Client: The target is the bacterial cold shock-like protein CspA: MATIGTVKFFNATKGFGFIQPQDQSKDVFVHISAVERAGMKTLTENQQVSFDIERGSDGRSSAVNLQAV

The starting antibody Fv is: VH: QVQLVQSGAEVKKPGASVKVSCKASGYTEDWKFFNWMRQAPGQGLEWMGWILSVGGLITYADKFQGRVTFTLDTSISTAYMELSRLRSDDTAVYYCARPLHPSGRGFTIAIWGQGTLVTVSS VL: DVVMTQSPLSLPVTLGQPASISCRSSQSLLDSNGNNNLHWYLQKPGQSPQLLIYEGSNRFSGVPDRFSGSGSGTDFTLKISRVEAEDVGVYYCMQDLYPPDTFGQGTKLEIK

Co-folded model of the target and the binder:
């Protein structure tokens, strides 16, 4: 189920950042590969995005299937 | 309060390896991001790289590529830095460090371990 | 690598007087979000570095307001309005925009 959130920060050089979900749940990790798969070069602080939350094998959640909103 | 507690001082001979531990406590974040720095006696600070628990992401500074390995044991919130083929100019205080809050201030290093002196002498 | 150049490298100061430290980077540290990826640290004698100012001008939690940072792009300044005895140590600027992260050479502040 898609989630709407606001980019808290993103550093394309380091290759990751965090998105704050609109429902004030825990911030979600995003890797630059997910950004690139969505056709974007970077994310900007305060940018609104739509995304799915994927739980990895390490138990941590990450943002996938990003779309600009 | 987040704290980083490092392993004790080590004395090594040239050609040996050293493994420094860095245990994080007092923080309940879902992920861990650790930077490693060193400071030779009387010298400035030098960045060695970082490791992130999510996605298996690791960056080594080019100077240390091939000699340094970062690992994590997330079950005990402990990061490790291993430096091999030690030389006398690897004598330094080694620091682990991390951001205060990943969702607050990005990657700005705010919390430092107490440092681990590694002395390499023949 | 981004070269960070501090001046002065040695800074003797009379207690209660102001101090100023300059940091210049070989490349702009202003990112696409408009943030300067320049941070200031103090390493007191025998201690680990501690964060003072992040992103050019933001005072880290618990840092006294006599510390301030200014500048943008390639030229940055750390100011101490009235130096106190506990301010003794080595001050470093650091950039974390372009790997490898790099530090300035350090500025040793001493009370004369």

How does it sit?

Consultant: Structures and outcomes here all come from computing and comparing predicted complexes, not from measurement. Numbering is sequential along each chain. Binder residues carry VH or VL; the others are CspA's.

VH covers an aromatic patch on the target's strands. VH Trp31 lies against Phe18, while VH Phe33, VH Trp50, VH Leu52, VH Leu57 and VH Phe107 gather around Phe16. VH Asp30 forms a salt bridge with Lys26, and VL reaches the loop residues Thr13, Lys14, Thr44 and Glu45. This is our first template, meaning the best design so far.

Client: What is the net effect of the first mutation, VH S53D?

Consultant: A predicted gain in binding. In CDR-H2, serine only grazes Asp58 and Arg60, whereas aspartate forms a salt bridge with Arg60. That charge pairing probably outweighs the lost contact between VH Ser103 and Lys8. The mutation joins the template.

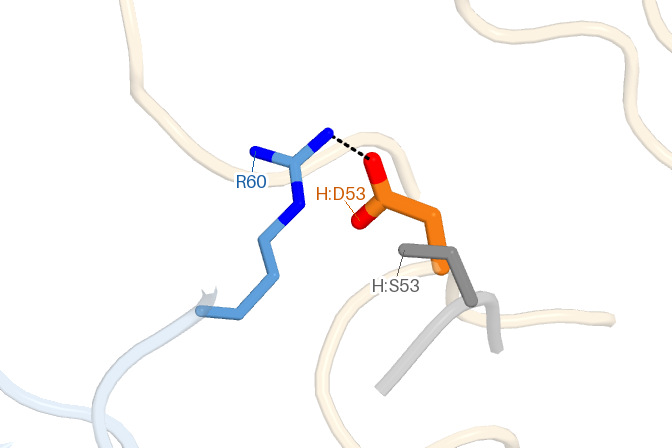
VH S53D beside Arg60, with the old side chain gray, the new one orange and target residues blue. Here and below, any dashes link polar atoms that lie close in one sampled model; some don't hold up in repeat predictions, and the text doesn't count them.

Client: Briefly, what should VH R105P do?

Consultant: It is expected to diminish binding greatly. This CDR-H3 arginine pairs with Glu45, and with proline no reliable pose emerges. Proline removes the charge and restricts the backbone, and either could be responsible.

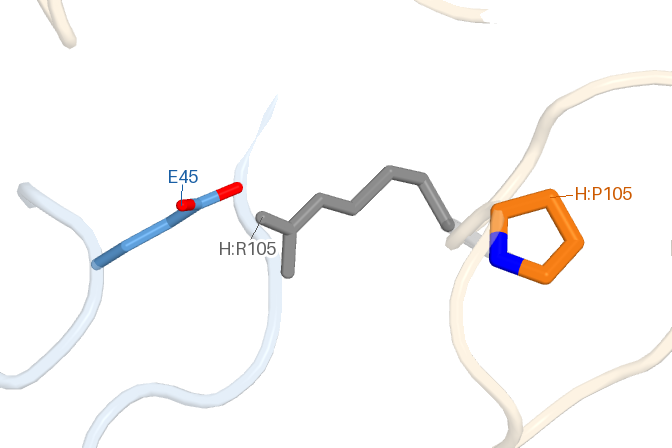
VH R105P, shown with Glu45.

Client: Would VH F33L together with VH R105P bind better or worse than the template?

Consultant: Far worse, by prediction. In the template, VH Phe33 of CDR-H1 touches Phe16 and VH Arg105 pairs with Glu45; the variant cannot be placed with confidence. Proline alone already does that, so we learn little about the leucine.

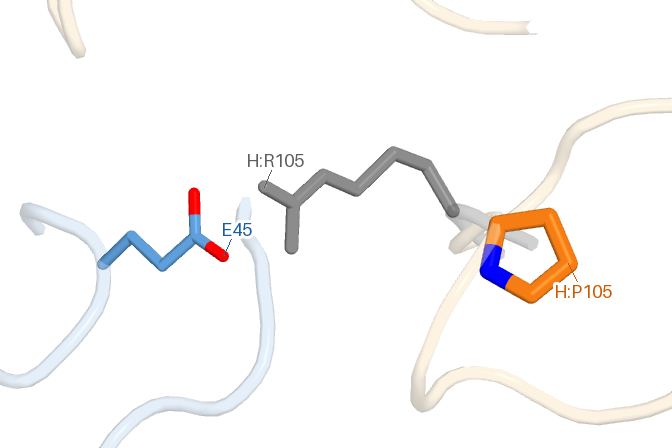
The VH R105P mutation of this pair, with Glu45.

Client: Would VH L52H with VH F107Y be a gain or a loss?

Consultant: A large predicted loss. VH Leu52 rests on Phe16 and Phe29, and VH Phe107 on Phe9, Asn11, Lys14 and Phe16. Adding polar groups may suit this greasy surface poorly, but the new pose is uncertain and neither mutation can be singled out.

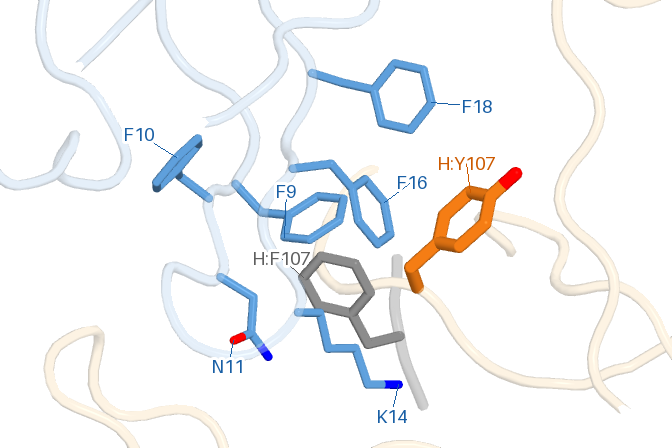
VH F107Y among Phe9, Asn11, Lys14 and Phe16.

Client: How does VL P99S stack up against the template?

Consultant: Behind it in predicted binding. The CDR-L3 proline sits against Thr13, which serine hardly reaches. The ring probably supplies a useful nonpolar contact or holds the loop in shape.

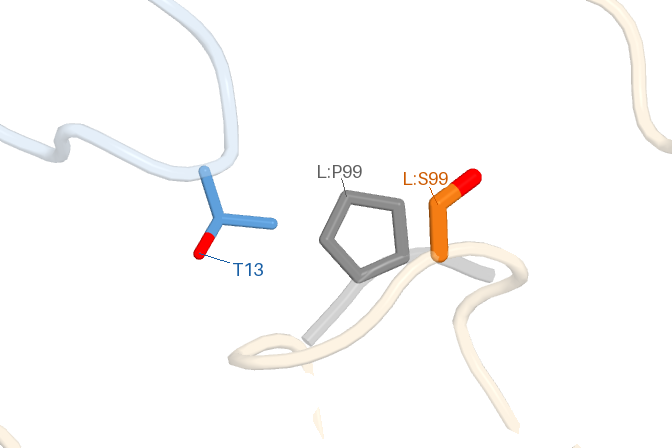
VL P99S next to Thr13.

Client: What is the net effect of VH D30S plus VL P99E?

Consultant: A net loss in modelled binding. VH Asp30 has a salt bridge to Lys26 and a backbone hydrogen bond to Arg60; serine keeps neither. VL Glu99 trades the Thr13 contact for a salt bridge with Lys14, and VL Asn35 loses its hydrogen bond to Glu45. The new pairing apparently cannot cover those losses.

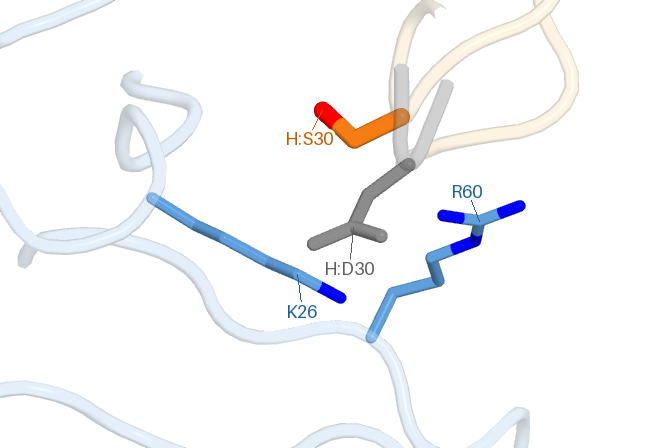
VH D30S with Lys26 and Arg60.

Client: What is the expected effect of VH V54P?

Consultant: It is expected to weaken binding. Valine in CDR-H2 touches Phe18, Phe29 and Arg60, and proline lets go of Phe18. VH Phe107 also picks up Phe18 while leaving Asn11 and Lys14, suggesting a disturbance beyond the mutated loop.

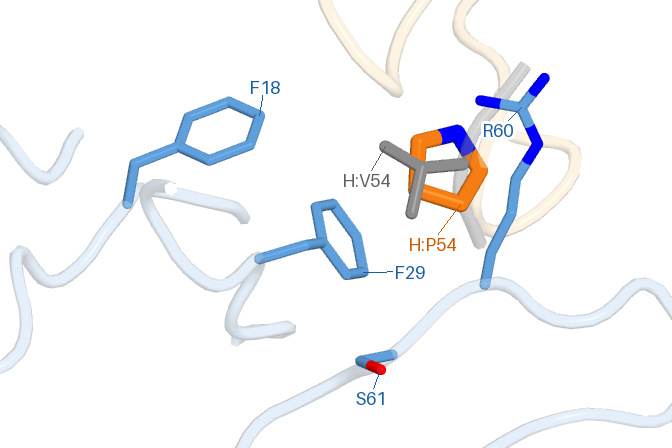
VH V54P with Phe18, Phe29 and Arg60.

Client: Does VH W31F with VH L57Y bind better or worse?

Consultant: Worse than the template, as predicted here. VH Trp31 meets Phe18, and VH Leu57 spans Phe16, Phe29 and His31. One side chain shrinks and the other grows, but without a trustworthy pose, contacts cannot explain the result.

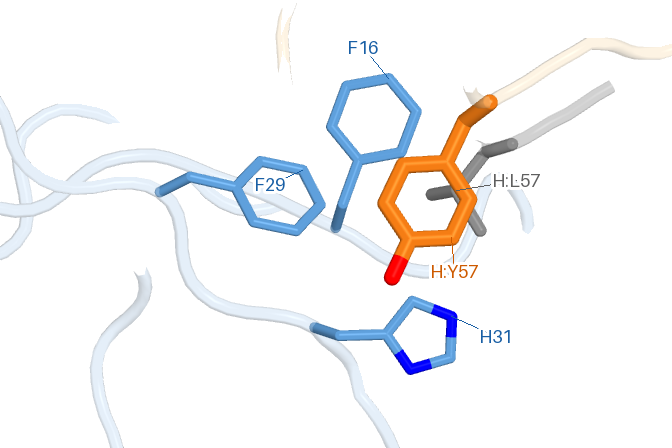
VH L57Y with Phe16, Phe29 and His31.

Client: Is VH W31Y with VH V54P a gain or a loss?

Consultant: A computed loss. Both original residues touch Phe18, and the valine also meets Phe29 and Arg60. Where their replacements sit is unresolved. Proline is unfavorable alone, so the tyrosine's share is unclear.

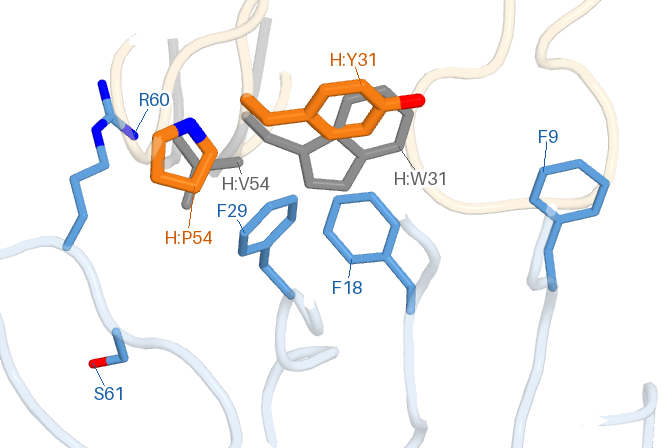
VH W31Y and VH V54P with Phe9, Phe18, Phe29 and Arg60.

Client: How does VH G55E with VH F107L compare?

Consultant: Far ahead in predicted binding, and both enter the template. VH Gly55 skims Phe29 and Asp58, while glutamate finds no lasting partner. In CDR-H3, leucine keeps Phe9, Lys14 and Phe16 but drops Asn11.

Elsewhere, VH Trp31 gains Phe29 and Arg60, and VH Asp30 shifts its packing from Lys26 to Arg60. VH Val54 leaves Arg60, and VL Asp101 loses its salt bridge with Lys14. CDR-H1 may be settling more snugly, though this round cannot show which mutation is responsible.

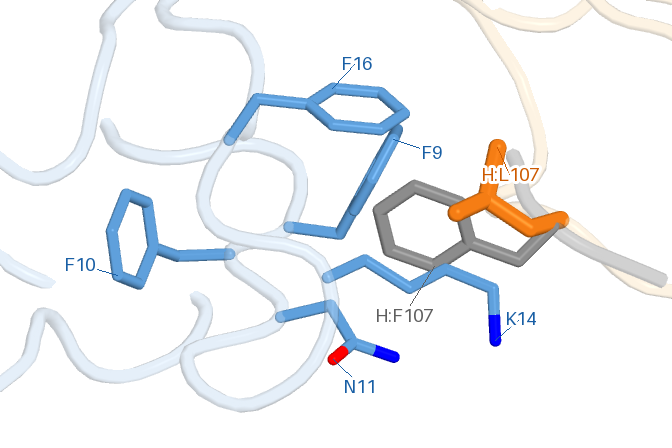
VH F107L among Phe9, Asn11, Lys14 and Phe16.

Client: What is the net effect of VH W50L with VH V54N?

Consultant: A large net loss in predicted binding. Tryptophan reaches Lys14 and Phe16, but leucine only Lys14, and asparagine gives up valine's hold on Phe29. Both strip nonpolar cover from the aromatic patch, which new VL contacts with Lys14 seem unable to offset.

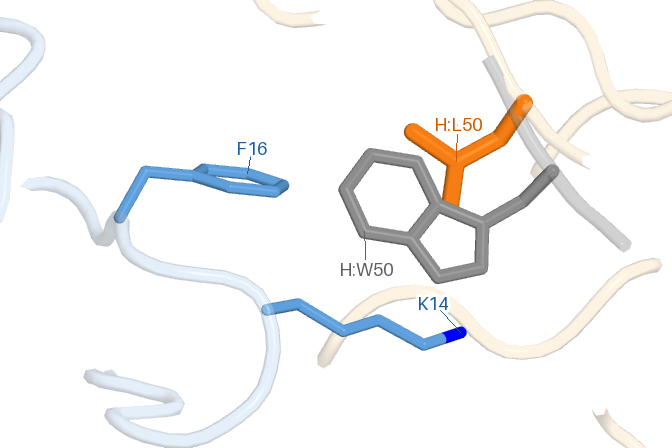
VH W50L with Lys14 and Phe16.

Client: In short, what should VH P102V do?

Consultant: It is expected to enhance binding, and it joins the template. This CDR-H3 proline only brushes Phe9 and Phe18, whereas valine nestles against Phe18. The branched side chain plausibly covers that ring better, although VH Ser103 loses contact with Asp27.

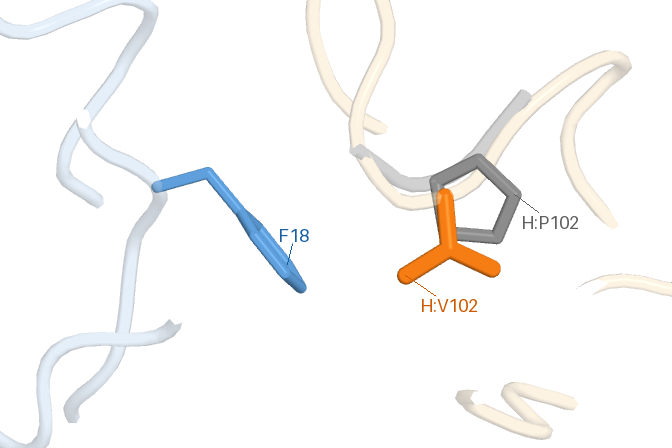
VH P102V beside Phe18.

Client: Would VH D30N with VH L52F bind better or worse?

Consultant: Worse, the prediction says. Asparagine keeps the Arg60 contacts and adds a hydrogen bond to the Asp58 backbone, but forfeits the Lys26 salt bridge. Phenylalanine adds Phe18 to leucine's contacts, while VH Trp50 loses Phe16. Lost charge or crowding could each explain it.

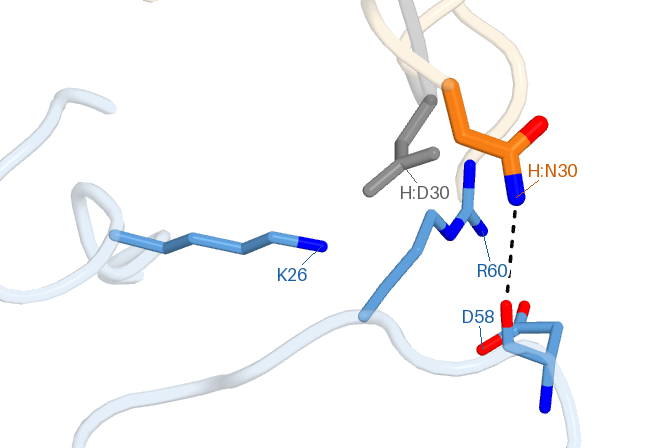
VH D30N with Lys26, Asp58 and Arg60.

Client: Gain or loss for VH W31L with VH S103I?

Consultant: A large modelled loss. Leucine retains Phe18 but lacks tryptophan's reach to Phe29 and Arg60. Isoleucine leans on Lys8, replacing serine's backbone hydrogen bond there and its Phe18 contact. VH Glu55 also comes near Asp58, where like charges may repel.

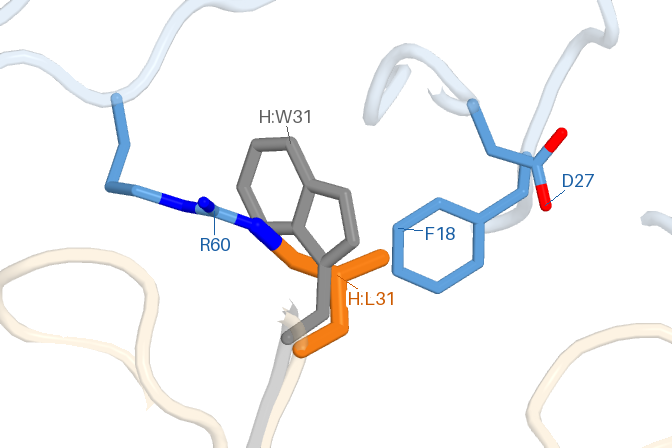
VH W31L with Phe18, Asp27 and Arg60, the old binder laid onto the new pose.

Client: How does VH D53R stack up?

Consultant: Far behind the template in predicted binding. Aspartate's salt bridge and backbone hydrogen bond with Arg60 give way to a salt bridge with Asp58, and VH Leu57 loses Phe16. Since aspartate beats both serine and arginine, a short acid facing Arg60 seems the better match.

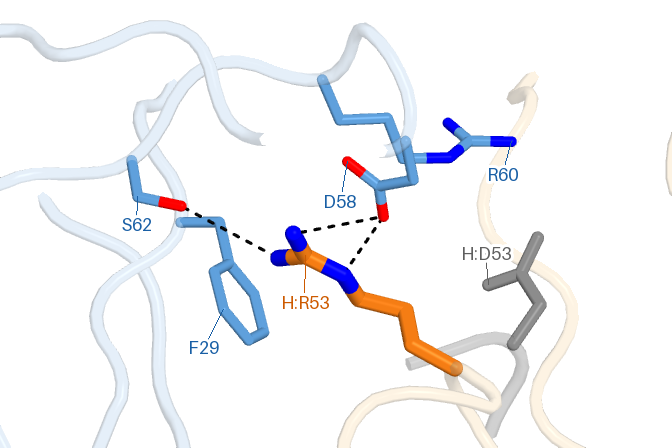
VH D53R with Phe29, Asp58, Arg60 and Ser62.

Client: What is the net effect of VH W31V?

Consultant: A large loss in computed binding. Valine keeps Phe18 but misses Phe29 and Arg60. VH Asp30 also loses Arg60, and VH Leu57 loses Phe16. This mutation stands alone, suggesting that the broad tryptophan ring both spans the patch and steadies its neighbors.

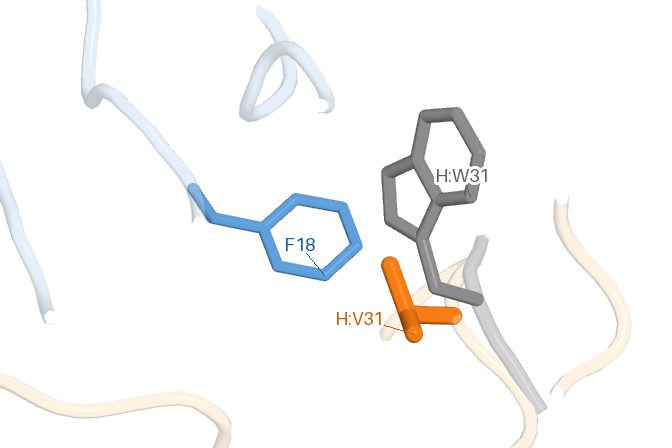
VH W31V with Phe18, the old binder laid onto the new pose.

Client: Which design comes out best?

Consultant: The one carrying VH S53D, G55E, P102V and F107L. It is predicted to bind far better than the start, with a confidently modelled interface.

Its sequence is: VH: QVQLVQSGAEVKKPGASVKVSCKASGYTEDWKFFNWMRQAPGQGLEWMGWILDVEGLITYADKFQGRVTFTLDTSISTAYMELSRLRSDDTAVYYCARPLHVSGRGLTIAIWGQGTLVTVSS VL: DVVMTQSPLSLPVTLGQPASISCRSSQSLLDSNGNNNLHWYLQKPGQSPQLLIYEGSNRFSGVPDRFSGSGSGTDFTLKISRVEAEDVGVYYCMQDLYPPDTFGQGTKLEIK

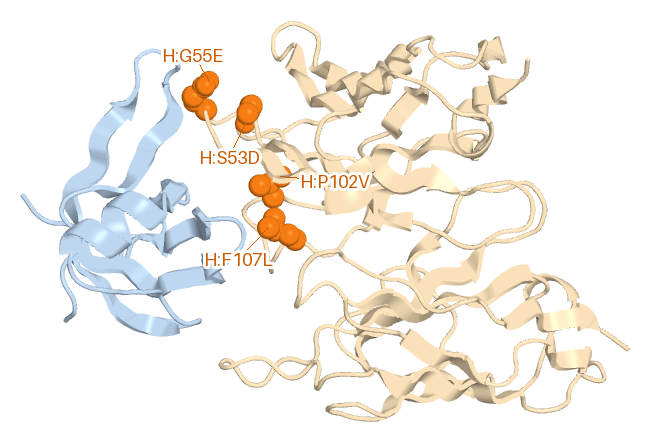
The final complex, with CspA pale blue, the binder pale orange and side chains that differ from the start as orange spheres.

Client: What does this target want from a binder?

Consultant: The predictions favor nonpolar cover over Phe9, Phe16, Phe18 and Phe29. That means tryptophan at VH 31 and valine at VH 54 and 102. Paired mutations also point, less firmly, to tryptophan at VH 50 and leucine at VH 52, 57 and 107.

Around that core, they favor aspartate at VH 53 for Arg60, probably aspartate at VH 30 for Lys26, arginine at VH 105, and proline at VL 99 against Thr13. They argue against shrinking VH Trp31, reversing the charge at VH 53, placing proline at VH 54 or 105 and, more tentatively, putting polar groups on the aromatic patch. A new salt bridge is no assurance of improvement when existing contacts are lost with it.